Researcher: The target is a DUF1893 domain-containing protein from Alkaliphilus serpentinus.

Target sequence: MIIKEVYEMLDIELAKKTLKEEDLTCVMVLNGKVCYTSLEKGLRPLLLPLNQDEDSIRGMVLADRCIGKAAALLAIYGGIKEVYAEVISSSAKELLQEAEIPLQFHQEVEYIKNRLATDMCPMEKMVLDICDPKTAYTTIIEFIRNHAK

Starting minibinder sequence: GEDELRLDAFFHIADELGDTLEELPDPEEAKDEFIERAEELVEEEEAAGSPVSPYMRGILENVKANDAILEVFIDMYLDSSEAQARRVLAENR

Modeller: All structures and effects of sequence changes here are computed predictions, not measurements.

Researcher: What does the first trial, L7F in the binder's helix 1, do?

Modeller: It is predicted to strengthen binding. The starting design has no reliable placement, whereas Phe7 settles against target Leu48, Asn51, Ile141 and Ile144. The larger ring probably fills this mostly hydrophobic patch better. It is kept.

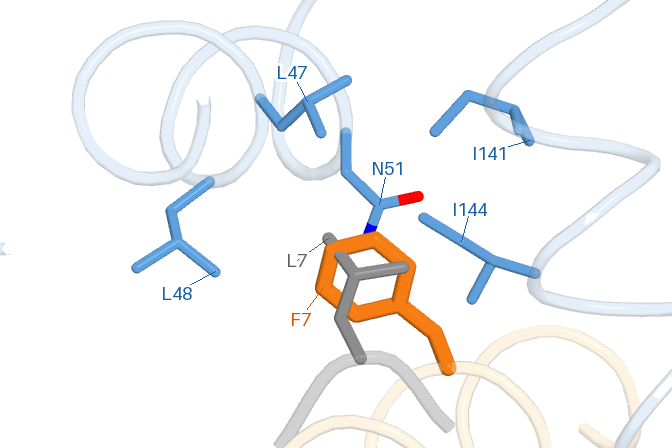
L7F near target Leu48, Asn51, Ile141 and Ile144, with the old side chain gray, the new one orange and target residues blue. Dashes in these pictures mark polar contacts in a single prediction; some don't hold up in repeat predictions, and the text doesn't count them.

Researcher: What about D75L/L89M, in helices 4 and 5?

Modeller: Predicted binding is reduced, so both are dropped. Binder Asp75 lay against target Pro122, and Leu89 grazed target Glu86 and His106. The variant has no dependable pose, leaving the cause unclear.

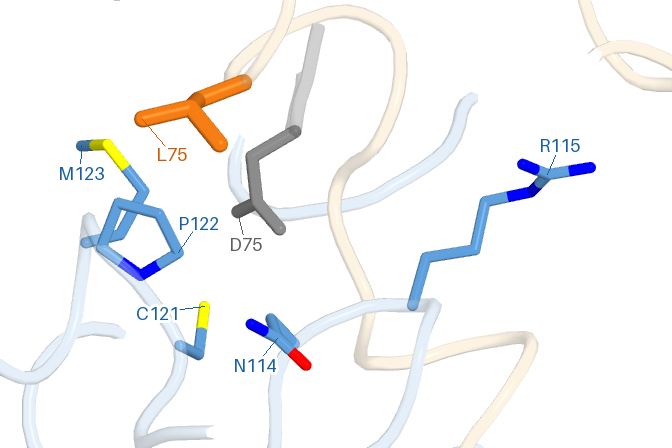
D75L near target Cys121, Pro122 and Met123.

Researcher: And L24I/M76L/S81G?

Modeller: Predicted binding is essentially unchanged. Binder loop position 24 makes no stable contact either way. In helix 4, Leu76 gains contact with target Met123, while in helix 5, Gly81 only brushes target Cys66, where serine packed. These effects may cancel, and none is kept.

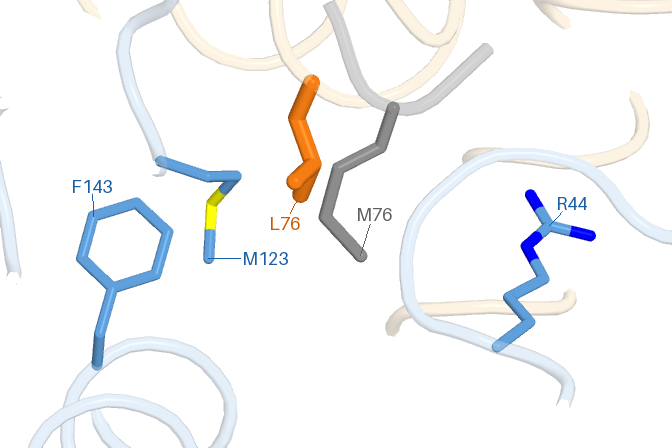
M76L near target Arg44, Met123 and Phe143.

Researcher: How does S80P/S81G/E82D, in helix 5, fare?

Modeller: The modelled interaction gets stronger, and all three stay. Binder Pro80 lies along target Lys113, Asn114 and Arg115, giving up serine's hydrogen bond to the Arg115 backbone. Gly81 makes only light contacts, and Asp82 keeps the salt bridge to target Arg65. Binder Gln84 gains hydrogen bonds to the backbone of target Tyr111 and Lys113. Proline may steady the start of the helix, though its effect isn't isolated.

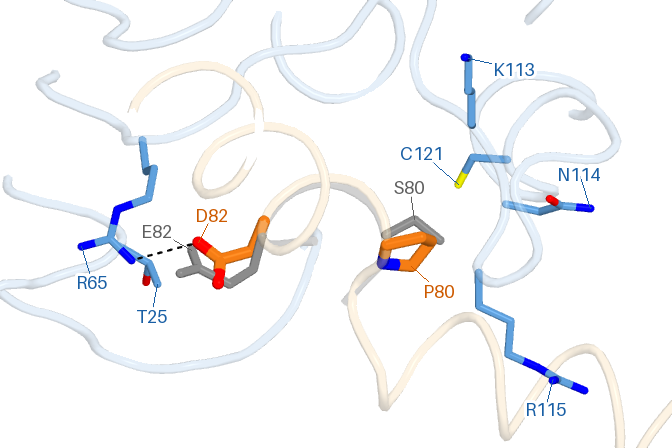
S80P/E82D near target Arg65, Lys113, Asn114 and Arg115.

Researcher: What happens with A30G/N66D/A68F?

Modeller: This is expected to enhance affinity. Binder positions 30, in helix 2, and 66, in a loop, have no lasting target contact before or after. In helix 4, Phe68 reaches target Pro122, Met126 and Phe143, which alanine did not. Covering that nonpolar surface is a plausible reason, though the three substitutions come together. All carry forward.

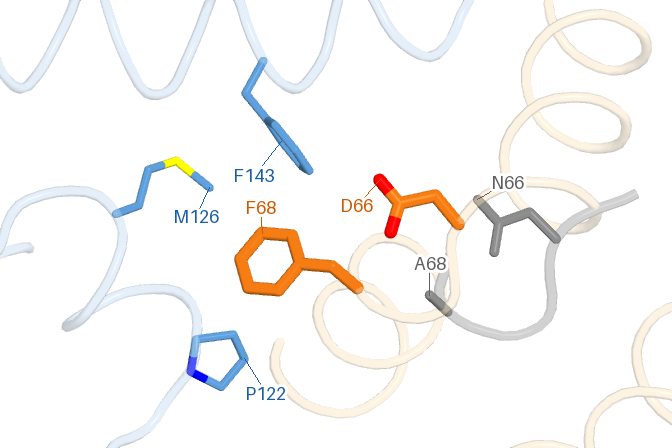
A68F/N66D with target Pro122, Met126 and Phe143.

Researcher: And F7L/N92G?

Modeller: The pair is predicted to weaken binding and is discarded. Binder Leu7 touches target Asn51, Ile144 and Arg145 but loses the ring's contacts with Leu48 and Ile141, consistent with the first trial. In helix 5, Gly92 also loses asparagine's hydrogen bond to target Gln107.

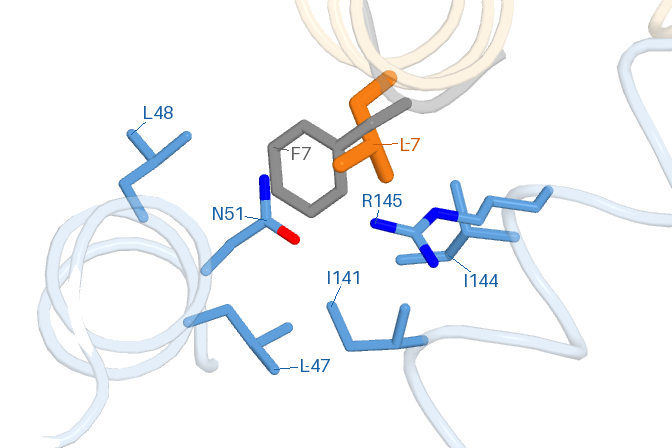
F7L near target Leu48, Asn51, Ile141, Ile144 and Arg145.

Researcher: What comes of F7M/I59T/R86N?

Modeller: Predicted binding is sharply reduced, with no trustworthy pose. The substitutions remove the binder's Phe7 ring, helix 3's Ile59 side chain against target His147 and Ala148, and helix 5's Arg86 salt bridge to target Asp23. Any of these could matter, and none of the three is kept.

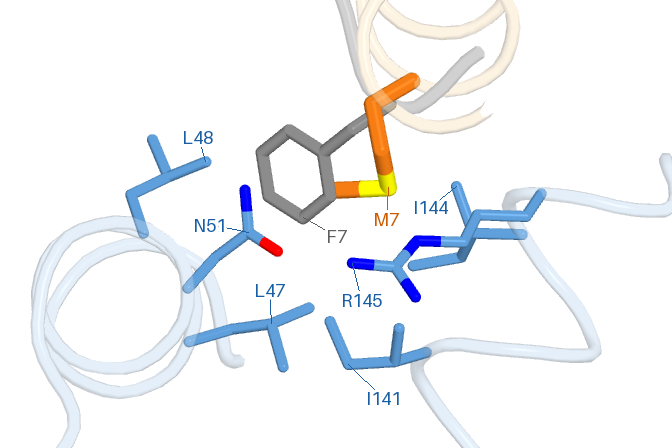
F7M near target Leu48, Ile141 and Ile144.

Researcher: How about L89R/N92Q, in helix 5?

Modeller: The modelled interaction gets much weaker, so both are dropped. Binder Leu89 rested on target Glu86, Val87 and His106, whereas arginine offers just a salt bridge to Glu86. Gln92 preserves the hydrogen bond to target Gln107. An exposed charge pair may be a poor trade for leucine's packing.

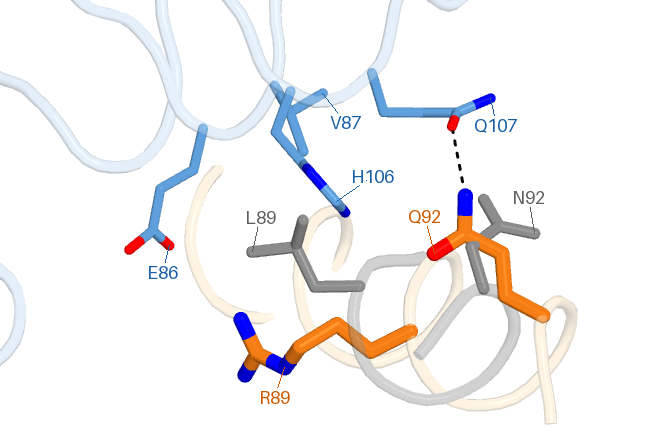
L89R/N92Q near target Glu86, Val87, His106 and Gln107.

Researcher: What does Y77R/L78S do, where helix 4 runs into a loop?

Modeller: Predicted binding is improved, and both are kept. The binder's Tyr77 backbone hydrogen-bonded to target Lys41, but Arg77 has no consistent contact. Ser78 lies against target Arg115, as leucine did. Some neighbouring contacts also disappear, so the contacts don't explain the gain.

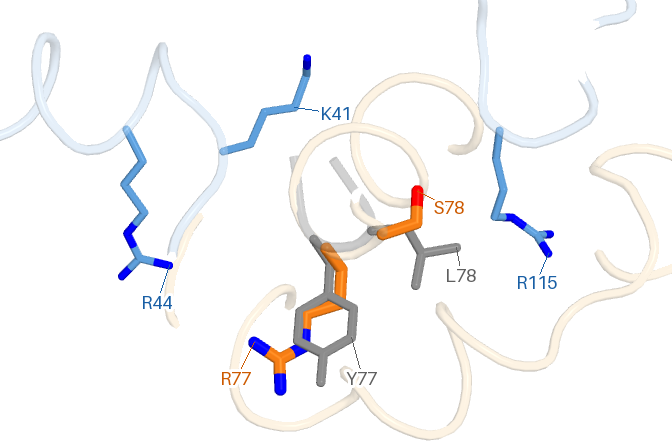
Y77R/L78S near target Lys41, Arg44 and Arg115.

Researcher: And F68A/N92R?

Modeller: This is expected to reduce affinity greatly, and neither stays. Binder Ala68 loses the ring's contacts with target Pro122, Met126 and Phe143, and nearby Glu71, Val72 and Ile74 lose contacts too. Arg92 hydrogen-bonds to target His106 instead of Gln107. The result fits an anchoring role for Phe68, although Arg92 may contribute.

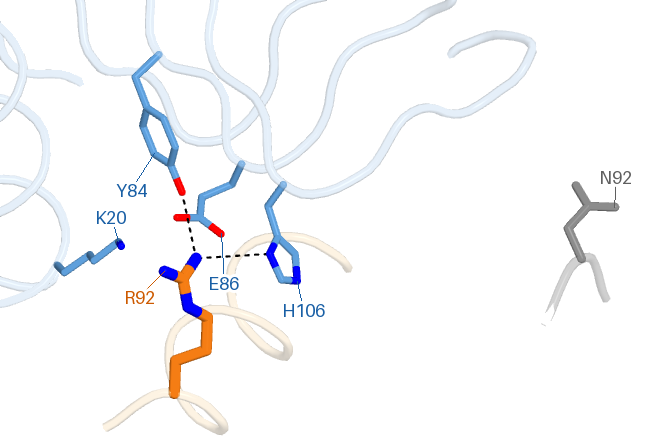
N92R near target Glu86 and His106, with the old binder laid onto the new pose.

Researcher: What about D3Q, in helix 1?

Modeller: Predicted binding stays about the same. Binder Gln3 still lies against target Arg145 but lacks aspartate's salt bridge, suggesting that this charge pair adds little. The best design so far retains Asp3.

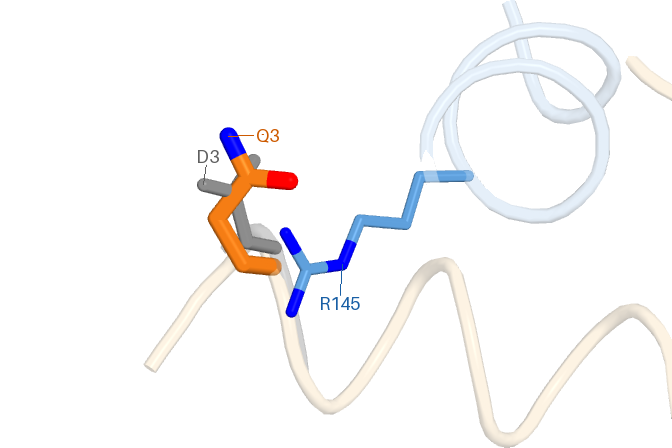
D3Q beside target Arg145.

Researcher: How does D75A/D82E turn out?

Modeller: It is predicted to strengthen binding, and both carry forward. Binder Ala75 touches target Pro122 as aspartate did, perhaps suiting that nonpolar ring better without the charge. The longer Glu82 keeps the salt bridge to target Arg65 and also packs against it. Either could be responsible.

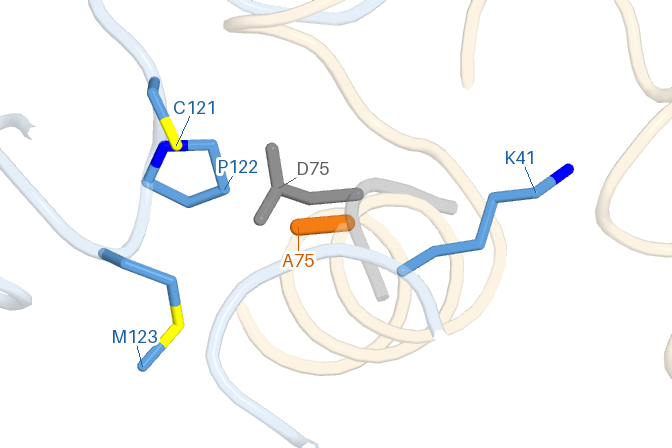
D75A near target Cys121, Pro122 and Met123.

Researcher: And D3S/F10L, in helix 1?

Modeller: Predicted binding is greatly reduced, so both are dropped. Binder Ser3 touches target Arg145 without the salt bridge, and Leu10 still meets target Ile144. Since Gln3 lost that bridge with little effect, the missing Phe10 ring is the likelier cause, though serine's small size could matter.

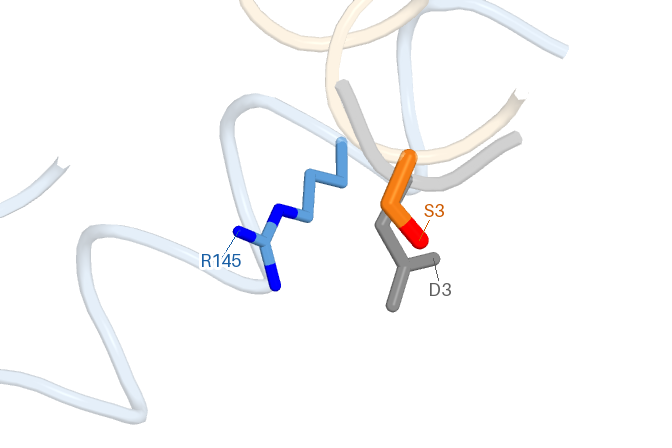
D3S beside target Arg145.

Researcher: What follows from N62R/I69V, in helices 3 and 4?

Modeller: The pair is expected to enhance affinity and is kept. Binder Arg62 hydrogen-bonds to target Asn146, where asparagine bonded to the His147 backbone. Position 69 moves from target His147 to Phe143, a suitable nonpolar partner for valine. Binder Arg6 also gains a hydrogen bond to the target's Arg145 backbone. The target's tail may sit better against the binder.

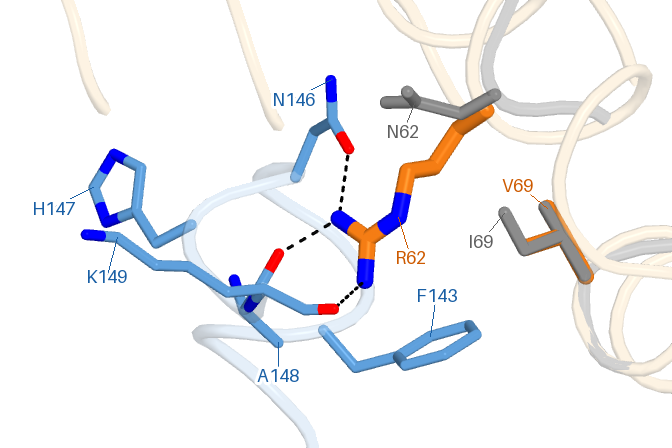
N62R/I69V near target Phe143, Asn146 and His147.

Researcher: What about I74N/G81L?

Modeller: The modelled interaction gets far weaker, and neither is kept. In helix 4, binder Asn74 loses isoleucine's contact with target Arg115. Leu81 presses against target Gly42, Cys66 and Ile112, where glycine made only glancing contacts, and binder Ser78 loses its backbone hydrogen bond to Gly42. Crowding, lost packing or both could explain this.

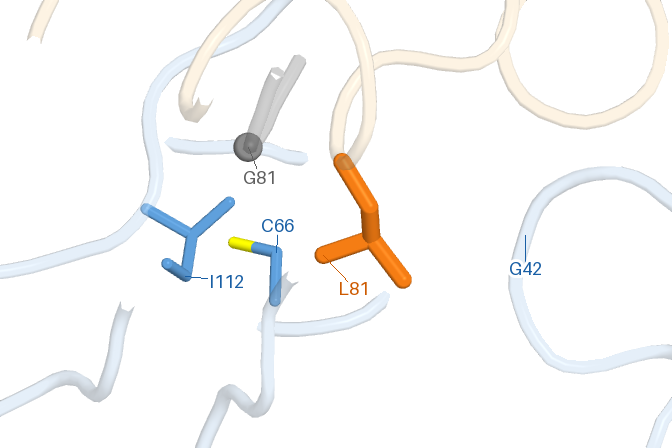
G81L near target Gly42, Cys66 and Ile112.

Researcher: And F10R?

Modeller: It is predicted to weaken binding substantially and is discarded. Binder Phe10 lay on target Ile144, whereas arginine lies against Arg145 and Ala148. The pose shifts, and binder Asp3 and Arg6 lose their bonds to target Arg145. A positive charge probably suits this spot poorly, and together with the Leu10 result, this suggests that the aromatic ring matters.

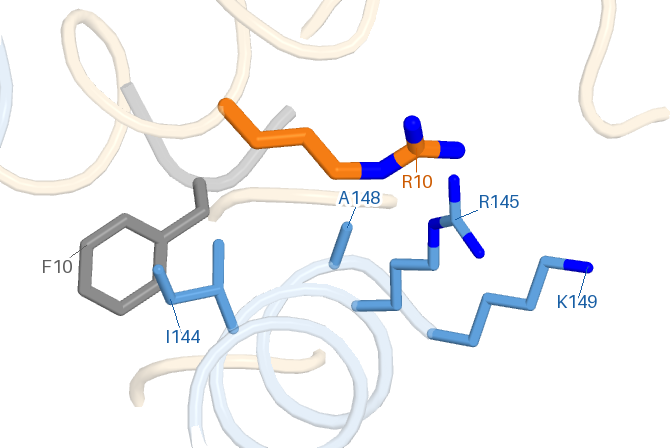
F10R near target Ile144, Arg145 and Ala148.

Researcher: Which design is best overall?

Modeller: The one reached with N62R/I69V. It has a confidently modelled interface and far better predicted binding than the start.

Final sequence: GEDELRFDAFFHIADELGDTLEELPDPEEGKDEFIERAEELVEEEEAAGSPVSPYMRGILERVKADDFVLEVFIAMRSDPGEAQARRVLAENR

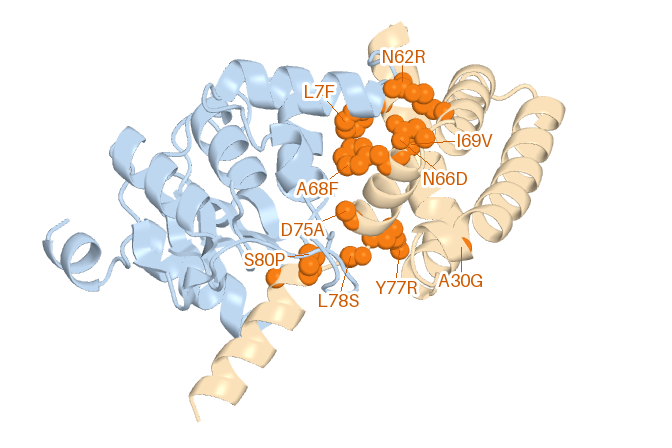
The final complex, with the target pale blue, the binder pale orange and side chains that differ from the start as orange spheres.

Researcher: What does this target want from a binder?

Modeller: The predictions favor aromatic side chains on its hydrophobic patches: binder Phe7 against target Leu48, Ile141 and Ile144, Phe10 against Ile144, and Phe68 against Pro122, Met126 and Phe143. Single substitutions support positions 7 and 10, while the other evidence comes from combinations.

Around these rings, the favored design has small nonpolar Val69 and Ala75, with Ile74 along target Arg115 and Leu89 by target His106. Its polar contacts include binder Glu82 with target Arg65, Gln84 with the backbone of target Tyr111 and Lys113, and Arg62 with target Asn146. Position 3 tolerates glutamine in place of aspartate.

The predictions argue against replacing the three rings and, less certainly, against leucine's bulk at binder position 81 or trading the hydrophobic side chains at 74 and 89 for polar or charged ones.